# Design review: a nanobody against a PadR family regulator

This site, on a PadR family transcriptional regulator from Nitrospirota, posed a problem of mixed chemistry. Its helices and loops placed water-avoiding side chains among acidic and basic ones, whose charges are costly to bury without a partner.

Target sequence: MNRMRHGQGQCKRRLGGSLELMESCILLTLKKQPGHGYELAKSLDTYGIGKRGLGPLYTILNKMEERGLIKSQWDTNSKNGPARRIYEITEDGLAYLELLVGILQETLKTVSSVIDGFNSNGENGS

Starting nanobody (VHH) sequence: QVQLQESGGGLVQAGGSLRLSCAASGSIVSGGIMGWYRQAPGKQREFVAISYGELTSYAGSVKGRFTISRDNAKNTVYLQMNSLEPEDTAVYYCNVILNDQEYWGQGTQVTVSA

Predicted structure:
Amino acid sequence: MNRMRHGQGQCKRRLGGSLELMESCILLTLKKQPGHGYELAKSLDTYGIGKRGLGPLYTILNKMEERGLIKSQWDTNSKNGPARRIYEITEDGLAYLELLVGILQETLKTVSSVIDGFNSNGENGS
Amino acid sequence: QVQLQESGGGLVQAGGSLRLSCAASGSIVSGGIMGWYRQAPGKQREFVAISYGELTSYAGSVKGRFTISRDNAKNTVYLQMNSLEPEDTAVYYCNVILNDQEYWGQGTQVTVSA
Repeated sequence: MNRMRHGQGQCKRRLGGSLELMESCILLTLKKQPGHGYELAKSLDTYGIGKRGLGPLYTILNKMEERGLIKSQWDTNSKNGPARRIYEITEDGLAYLELLVGILQETLKTVSSVIDGFNSNGENGS
Repeated sequence: QVQLQESGGGLVQAGGSLRLSCAASGSIVSGGIMGWYRQAPGKQREFVAISYGELTSYAGSVKGRFTISRDNAKNTVYLQMNSLEPEDTAVYYCNVILNDQEYWGQGTQVTVSA
């Protein structure tokens, strides 16, 4: 059961939801430099989330572009074959990333609180 | 499954204000990421504001003029738009991300005349 009846979200908030984590990693990677979808998938492996396959990644990228968080264009300078789409973060994407990082920080606090509760007799005053 | 219904759009003169509402049904959305996006004709949809719990973030073009808020008892998110400019003319869409699913409303037109 993923839902509690009270207050909805304070103590029952989802731990980092896979979509928000994926979007955070994509935006962080593109903040460092523009990249192709294939290169993004490889970078996501460093965050431990690359095992989702390429189909869901491209679906997420399309939705992020529809929201104006990233933009893409054809990269025709490749010496290795046909043109491919290269993605880059927008100013709006940077603002969105700031909120996503805030969410991850709150998730970390929640996870730590649960772990601390397990390691104490319920009298953890923090 | 979540259904979103925007309201509150309309025609307003530059310098004026509007408040948009987005009522959600089907599930309680207070635990999700709630947001507003906008799209002007011929342009890519752009981020306006998002909220998660007490956290908020705004596009640079609207910061200080727009305020996102929510009424969890009514399962509703709001966008207060002040000091409107003609460049704010667009269809405004409500967006909710809940349980790894993304939901959109149908949009409400905001038109700001000089």

All structures and binding outcomes described here were computed, not measured. Residues are numbered sequentially along each chain, without an antibody numbering scheme. Each trial edited the incumbent, the best design up to that point, and only a predicted improvement was carried forward.

## 1. Ile33Ser

The Ile33Ser variant was predicted to engage the target less strongly than the starting design, which stayed the incumbent. In CDR1, Ile33 had rested against target Glu20 and Ile103. With serine the binder could not be placed reliably, perhaps because a small polar side chain left that surface uncovered.

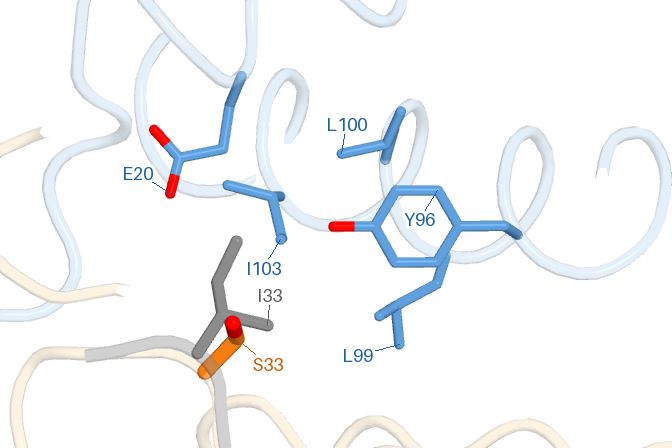
Ile33Ser is shown with the old side chain gray, the new one orange, and target residues, including Glu20 and Ile103, blue. Throughout, dashed lines are the polar contacts of just the one model drawn; the text counts only contacts that most of the models share.

## 2. Ile50Leu + Leu55Arg

Ile50Leu + Leu55Arg was expected to weaken the complex. Both CDR2 residues had lain along a target helix, Ile50 against Tyr96 and Leu99, and Leu55 against Gly102 and Ile103. No dependable pose emerged. Either altered branching or a charge on this nonpolar stretch could have been responsible.

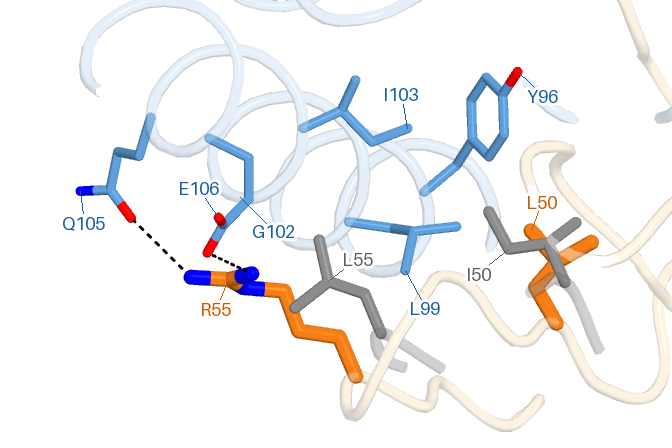
Ile50Leu + Leu55Arg appears beside target Tyr96, Leu99, Gly102 and Ile103.

## 3. Ser30Gly

After Ser30Gly, the binder showed about the same predicted affinity as the incumbent, and serine stayed. Neither residue at this CDR1 position made lasting contact with the target, which probably explained the indifference.

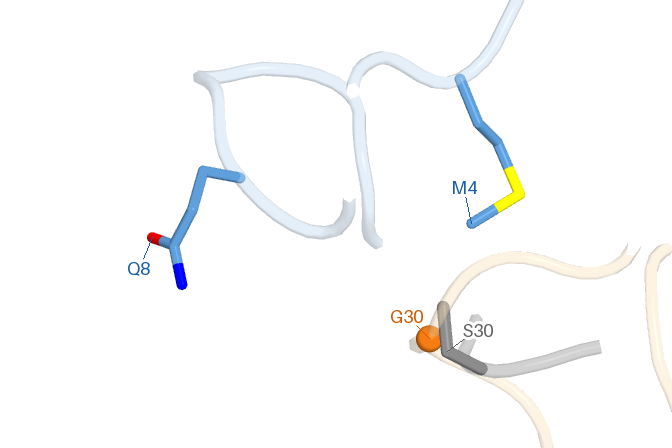
Ser30Gly is drawn with target Met4 and Gln8.

## 4. Ile33Leu + Tyr52Trp

As a result of Ile33Leu + Tyr52Trp, predicted affinity rose, and the variant became the incumbent. In CDR2, Tyr52 had met target Ile103, whereas tryptophan also reached Arg14, Leu15 and Glu106. Leu33 only grazed the surface that isoleucine had pressed against, and binder Leu55 gained contact with target Leu99. The broad indole ring, spanning loop and helix, seemed the likelier contributor, although the edits were not separated.

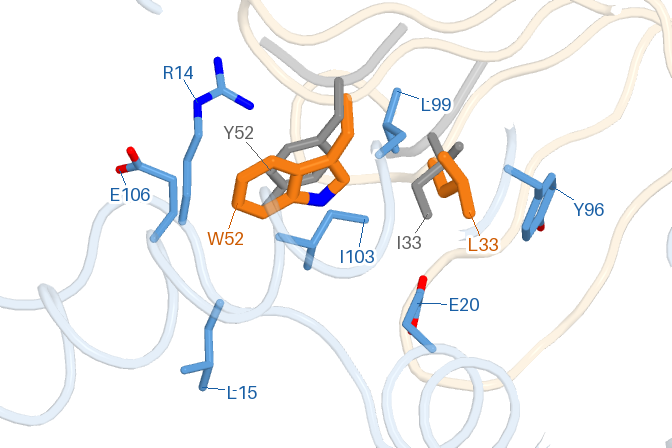
Ile33Leu + Tyr52Trp is shown among target Arg14, Leu15, Glu20, Ile103 and Glu106.

## 5. Ile50Glu

The Ile50Glu variant was predicted to engage the target far less strongly than the incumbent. Isoleucine had sat against target Tyr96 and Leu99, and glutamate left the binder's placement uncertain. A carboxylate there would presumably have shed water without finding a compensating positive charge.

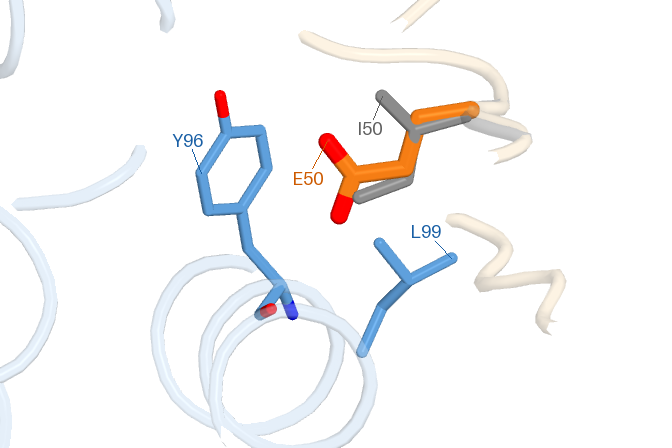
Ile50Glu is overlaid on the earlier design's pose, beside target Tyr96 and Leu99.

## 6. Ile28Glu + Gly53Gln + Ser57Trp

Ile28Glu + Gly53Gln + Ser57Trp was expected to weaken the complex greatly. Ile28 had lacked a steady partner and Gly53 had only brushed target Arg14, but Ser57 in CDR2 had hydrogen-bonded to the target's Ala95 backbone and touched Leu99. Tryptophan may have disrupted that close fit, though the combined edits and an unreliable pose left the cause open.

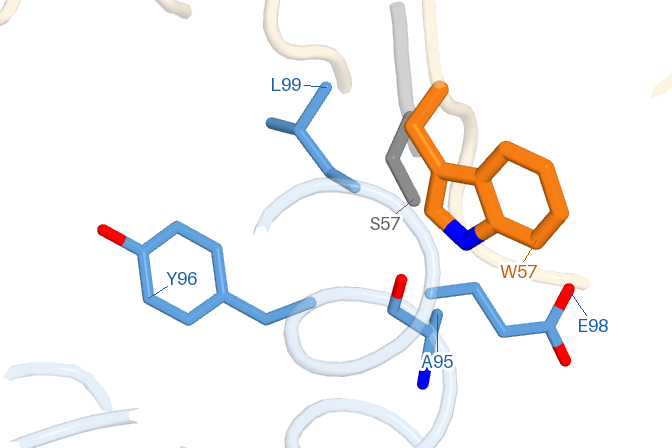
Ser57Trp appears with target Ala95, Tyr96, Glu98 and Leu99.

## 7. Ala59Arg

After Ala59Arg, the binder showed a predicted gain in affinity and became the incumbent. Alanine at this CDR2 position had scarcely reached target Asp92. Arginine lay against it and formed a salt bridge, suggesting that added length and a complementary charge produced the gain.

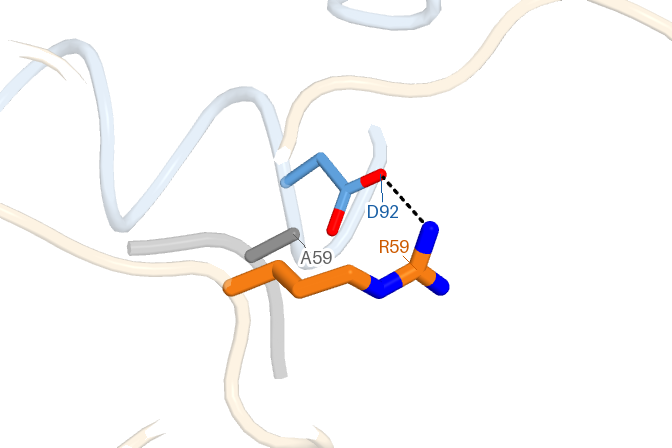
Ala59Arg is drawn beside target Asp92.

## 8. Trp52Leu

As a result of Trp52Leu, predicted affinity fell sharply. Leucine kept the contact with target Ile103 but gave up Arg14, Leu15 and Glu106. Hydrophobicity alone was apparently insufficient here without the reach and flat face of an aromatic ring.

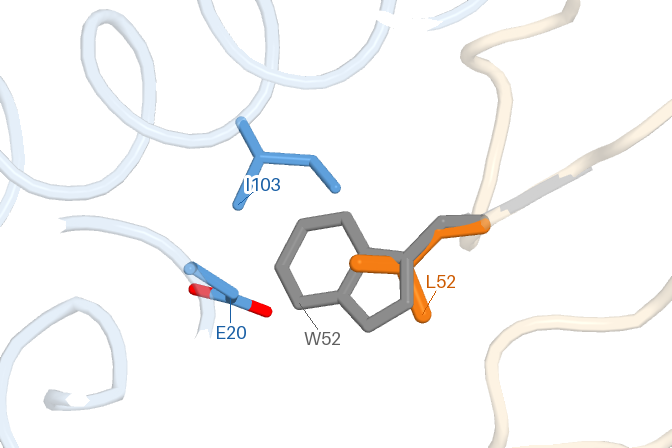
Trp52Leu is shown near target Glu20 and Ile103, with the old binder overlaid on the new pose.

## 9. Ser57Ala + Arg59Ala + Asp100Gly

The Ser57Ala + Arg59Ala + Asp100Gly variant was predicted to engage the target far less strongly than the incumbent. Ala57 still touched target Leu99 but lost the hydrogen bond to Ala95, and Ala59 lost the bridge to target Asp92. In CDR3, Gly100 gave up aspartate's packing and hydrogen bond to the backbone of target Leu19. Binder Trp52 also slipped off target Leu15. The losses probably added up, and only the value of Arg59 had been tested alone.

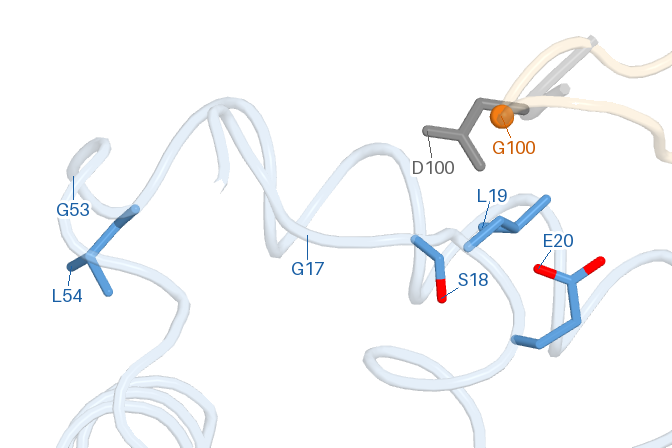
Asp100Gly appears with target Gly17, Ser18, Leu19 and Glu20.

## 10. Ser57His

Ser57His was expected to weaken the complex greatly. Serine's hydrogen bond to the target's Ala95 backbone and its contact with Leu99 gave way to an unresolved binding arrangement. The rigid imidazole may have been unable to reproduce that bond so close to the helix.

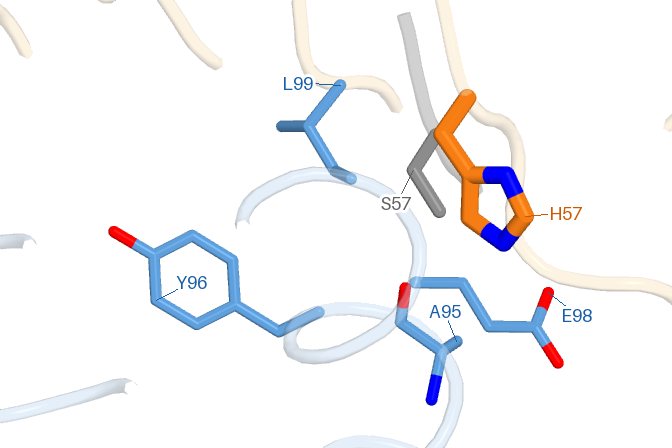
Ser57His is shown beside target Ala95, Tyr96, Glu98 and Leu99.

## 11. Trp52Tyr + Gly53Tyr

After Trp52Tyr + Gly53Tyr, predicted affinity was roughly level with that of the incumbent, which was retained. Tyr52 kept target Arg14 and Ile103, lost Glu106, and traded packing against Leu15 for a hydrogen bond to its backbone. Tyr53 settled against target Arg14, while binder Glu54 approached the like-charged target Glu106. The added ring at 53 may have offset the smaller one at 52.

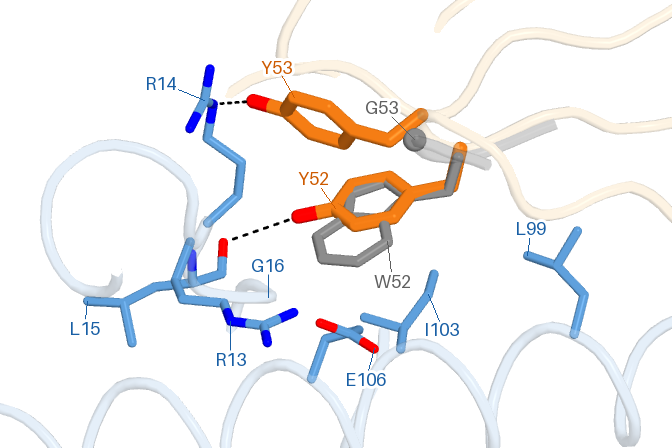
Trp52Tyr + Gly53Tyr is drawn among target Arg14, Leu15, Ile103 and Glu106.

## 12. Tyr58Leu

As a result of Tyr58Leu, predicted affinity was essentially neither gained nor lost, and tyrosine stayed. Both residues at this CDR2 position merely skimmed target Ala95, so the ring probably contributed little to the interface.

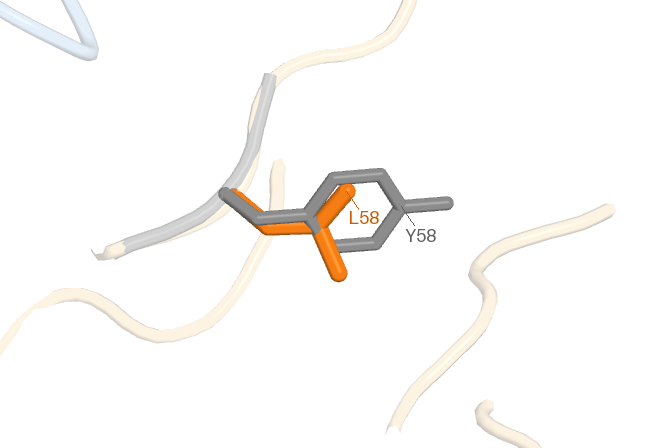
Tyr58Leu is shown with no target residue near enough to draw.

## 13. Glu102Trp

The Glu102Trp variant was predicted to engage the target less strongly than the incumbent. In CDR3, Glu102 had formed a salt bridge with target Arg67. Tryptophan instead leaned on target Leu19 and Lys63, and binder Phe47 gained contact with target Leu69. The extra packing apparently did not repay the lost charge pair.

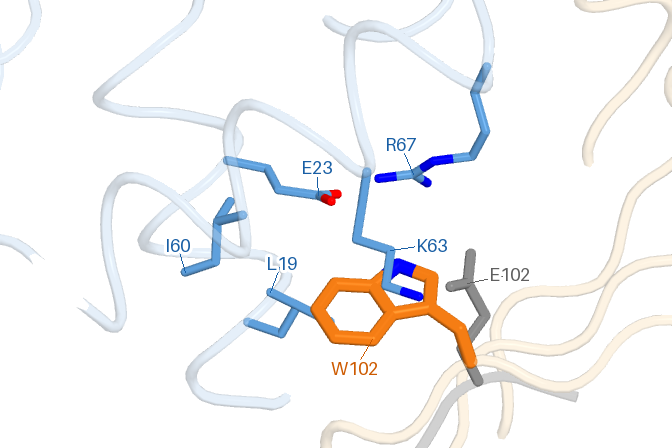
Glu102Trp appears near target Leu19, Lys63 and Arg67.

## 14. Leu55Asn + Tyr58Ser

Leu55Asn + Tyr58Ser was expected to weaken the complex severely. Leu55 had covered target Leu99, Gly102 and Ile103, whereas Tyr58 had hardly met Ala95. No trustworthy pose was found. A polar amide on the nonpolar patch seemed the likelier cause, but an effect of Ser58 could not be excluded.

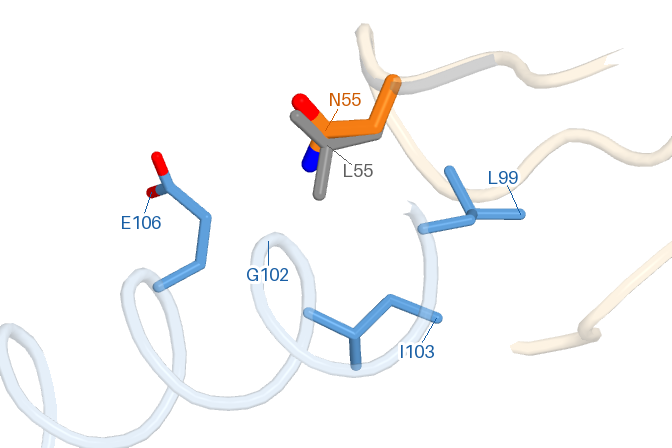
Leu55Asn is drawn with target Leu99, Gly102, Ile103 and Glu106.

## 15. Ser51Gln + Ser57Asn

After Ser51Gln + Ser57Asn, the binder showed near parity in predicted affinity, and neither edit was kept. Position 51 in CDR2 still only brushed target Leu99. Asn57 preserved the bond to the target's Ala95 backbone, lay against Ala95 and Leu99, and added a hydrogen bond to Glu98. Elsewhere, binder Phe47 gained target Leu69 while binder Leu55 lost target Ile103. A compact hydrogen-bond donor seemed an acceptable substitute for Ser57.

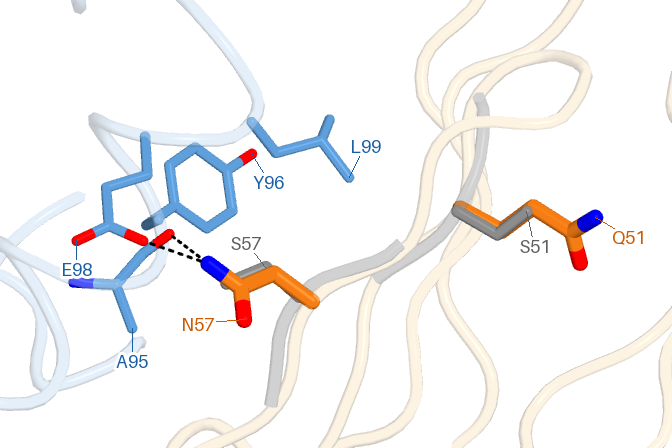
Ser51Gln + Ser57Asn is shown beside target Ala95, Glu98 and Leu99.

## 16. Gly31Asp + Gly53Phe + Ile97Arg

As a result of Gly31Asp + Gly53Phe + Ile97Arg, predicted affinity rose, and all three edits entered the incumbent. In CDR3, Arg97 retained isoleucine's contact with target Leu19 and added salt bridges to Glu20 and Glu23, despite the nearby positive charge of Arg67. Phe53 lay against target Arg13 and Arg14, where glycine had offered almost nothing, and Asp31 in CDR1 just reached Arg13.

Binder Glu54 gained a bridge to target Arg14 while nearing Glu106, and binder Phe47 picked up target Leu69. Binder Leu55 and Trp104 lost target Ile103 and Arg67, respectively. Charge pairing and aromatic packing against arginine plausibly both helped, but no edit was isolated.

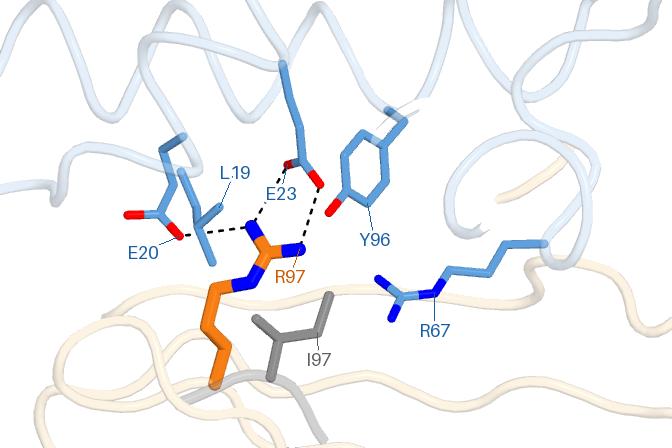
Ile97Arg appears among target Leu19, Glu20, Glu23 and Arg67.

## 17. Phe53Gly + Arg97Trp

The Phe53Gly + Arg97Trp variant was predicted to engage the target far less strongly than the incumbent. Gly53 let go of target Arg13 and Arg14, and Trp97 kept target Leu19 but could not bridge to the glutamates. Binder Phe47 lost target Leu69 and its backbone bond to Arg67, and binder Glu54 lost its salt bridge. Closer contact between binder Asp31 and target Arg13 apparently could not compensate.

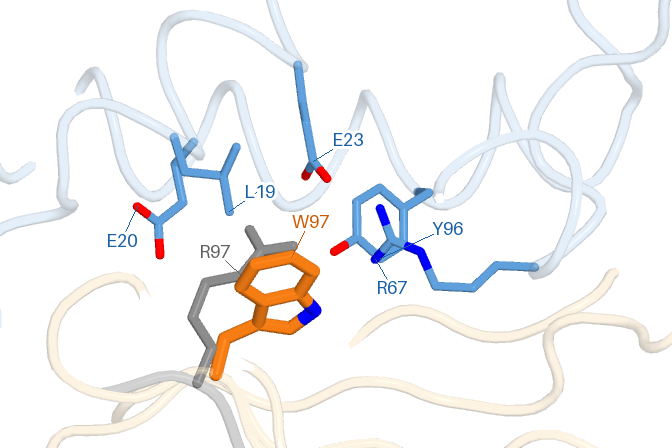
Arg97Trp is drawn with target Leu19, Glu20, Glu23 and Arg67.

## 18. Leu33Val + Phe53Val + Leu55Asn

Leu33Val + Phe53Val + Leu55Asn was expected to weaken the complex greatly. Contacts at position 33 stayed faint, Val53 only grazed target Arg13, and Asn55 no longer sat firmly on target Leu99 and Gly102. Binder Trp52 lost target Leu15, and binder Glu54 parted from target Arg14 and Glu106. The result suggested a general loosening of CDR2, and Asn55 again accompanied a large predicted loss without being tested alone.

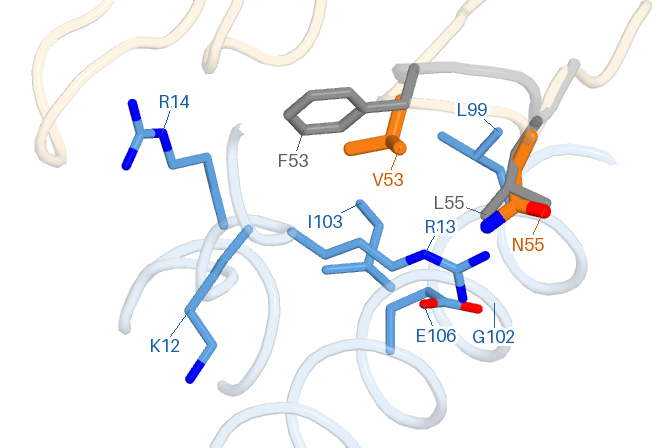
Phe53Val + Leu55Asn is shown near target Arg13, Arg14, Leu99 and Gly102.

## 19. Ser57Arg + Asp100Phe

After Ser57Arg + Asp100Phe, the binder showed a predicted loss in affinity relative to the incumbent. Arg57 lay along the target helix and formed a salt bridge with Glu98, but lacked the bond to the Ala95 backbone. Phe100 only brushed target Ser18, whereas aspartate had hydrogen-bonded to Ser18 and the Leu19 backbone. Those bonds seemingly outweighed both the new bridge and relief from repulsion near target Glu20.

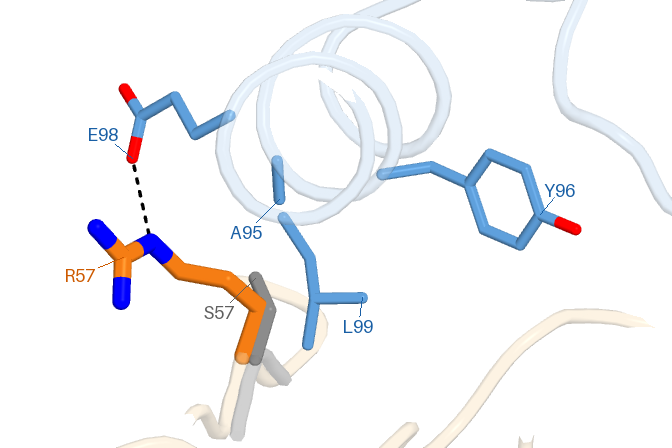
Ser57Arg appears beside target Ala95, Glu98 and Leu99.

## The final design and what the target favored

The best design came from trial 16 and carried Gly31Asp + Ile33Leu + Tyr52Trp + Gly53Phe + Ala59Arg + Ile97Arg. It was predicted to bind far better than the start, with a confidently modelled interface.

Final sequence: QVQLQESGGGLVQAGGSLRLSCAASGSIVSDGLMGWYRQAPGKQREFVAISWFELTSYRGSVKGRFTISRDNAKNTVYLQMNSLEPEDTAVYYCNVRLNDQEYWGQGTQVTVSA

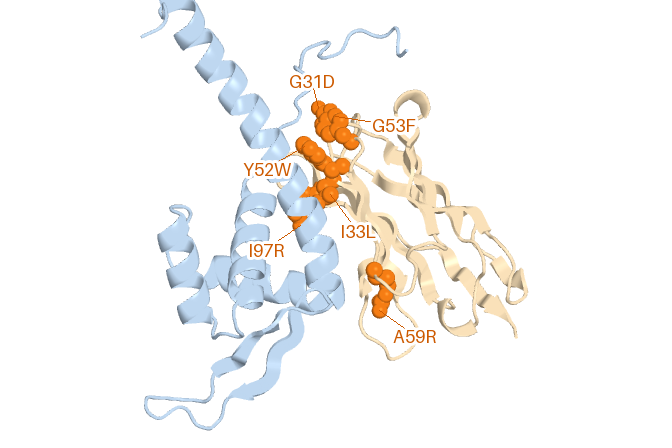
The whole final complex is shown with the target pale blue, the binder pale orange, and side chains that differ from the start as orange spheres.

The predictions favored a nonpolar center, with binder Ile50 and Leu55 on the target helix around Leu99, and aromatic rings at 52 and 53 reaching the target's Arg13 to Leu15 loop. Around it they favored complementary charges: binder Arg59 against target Asp92, Arg97 against Glu20 and Glu23, and Glu102 against Arg67. Compact hydrogen-bonding residues suited the target's exposed backbone, with serine or asparagine at binder position 57 and aspartate at 100. Evidence for 53, 55, 97 and 100 came only from combined edits, and the framework contacts of binder Tyr37, Gln44 and Phe47 went untested.

The predictions argued against charged or polar residues at binder positions 50 and 55, serine at 33, leucine at 52, rings at 57, and trading a salt bridge or backbone hydrogen bond for bulk.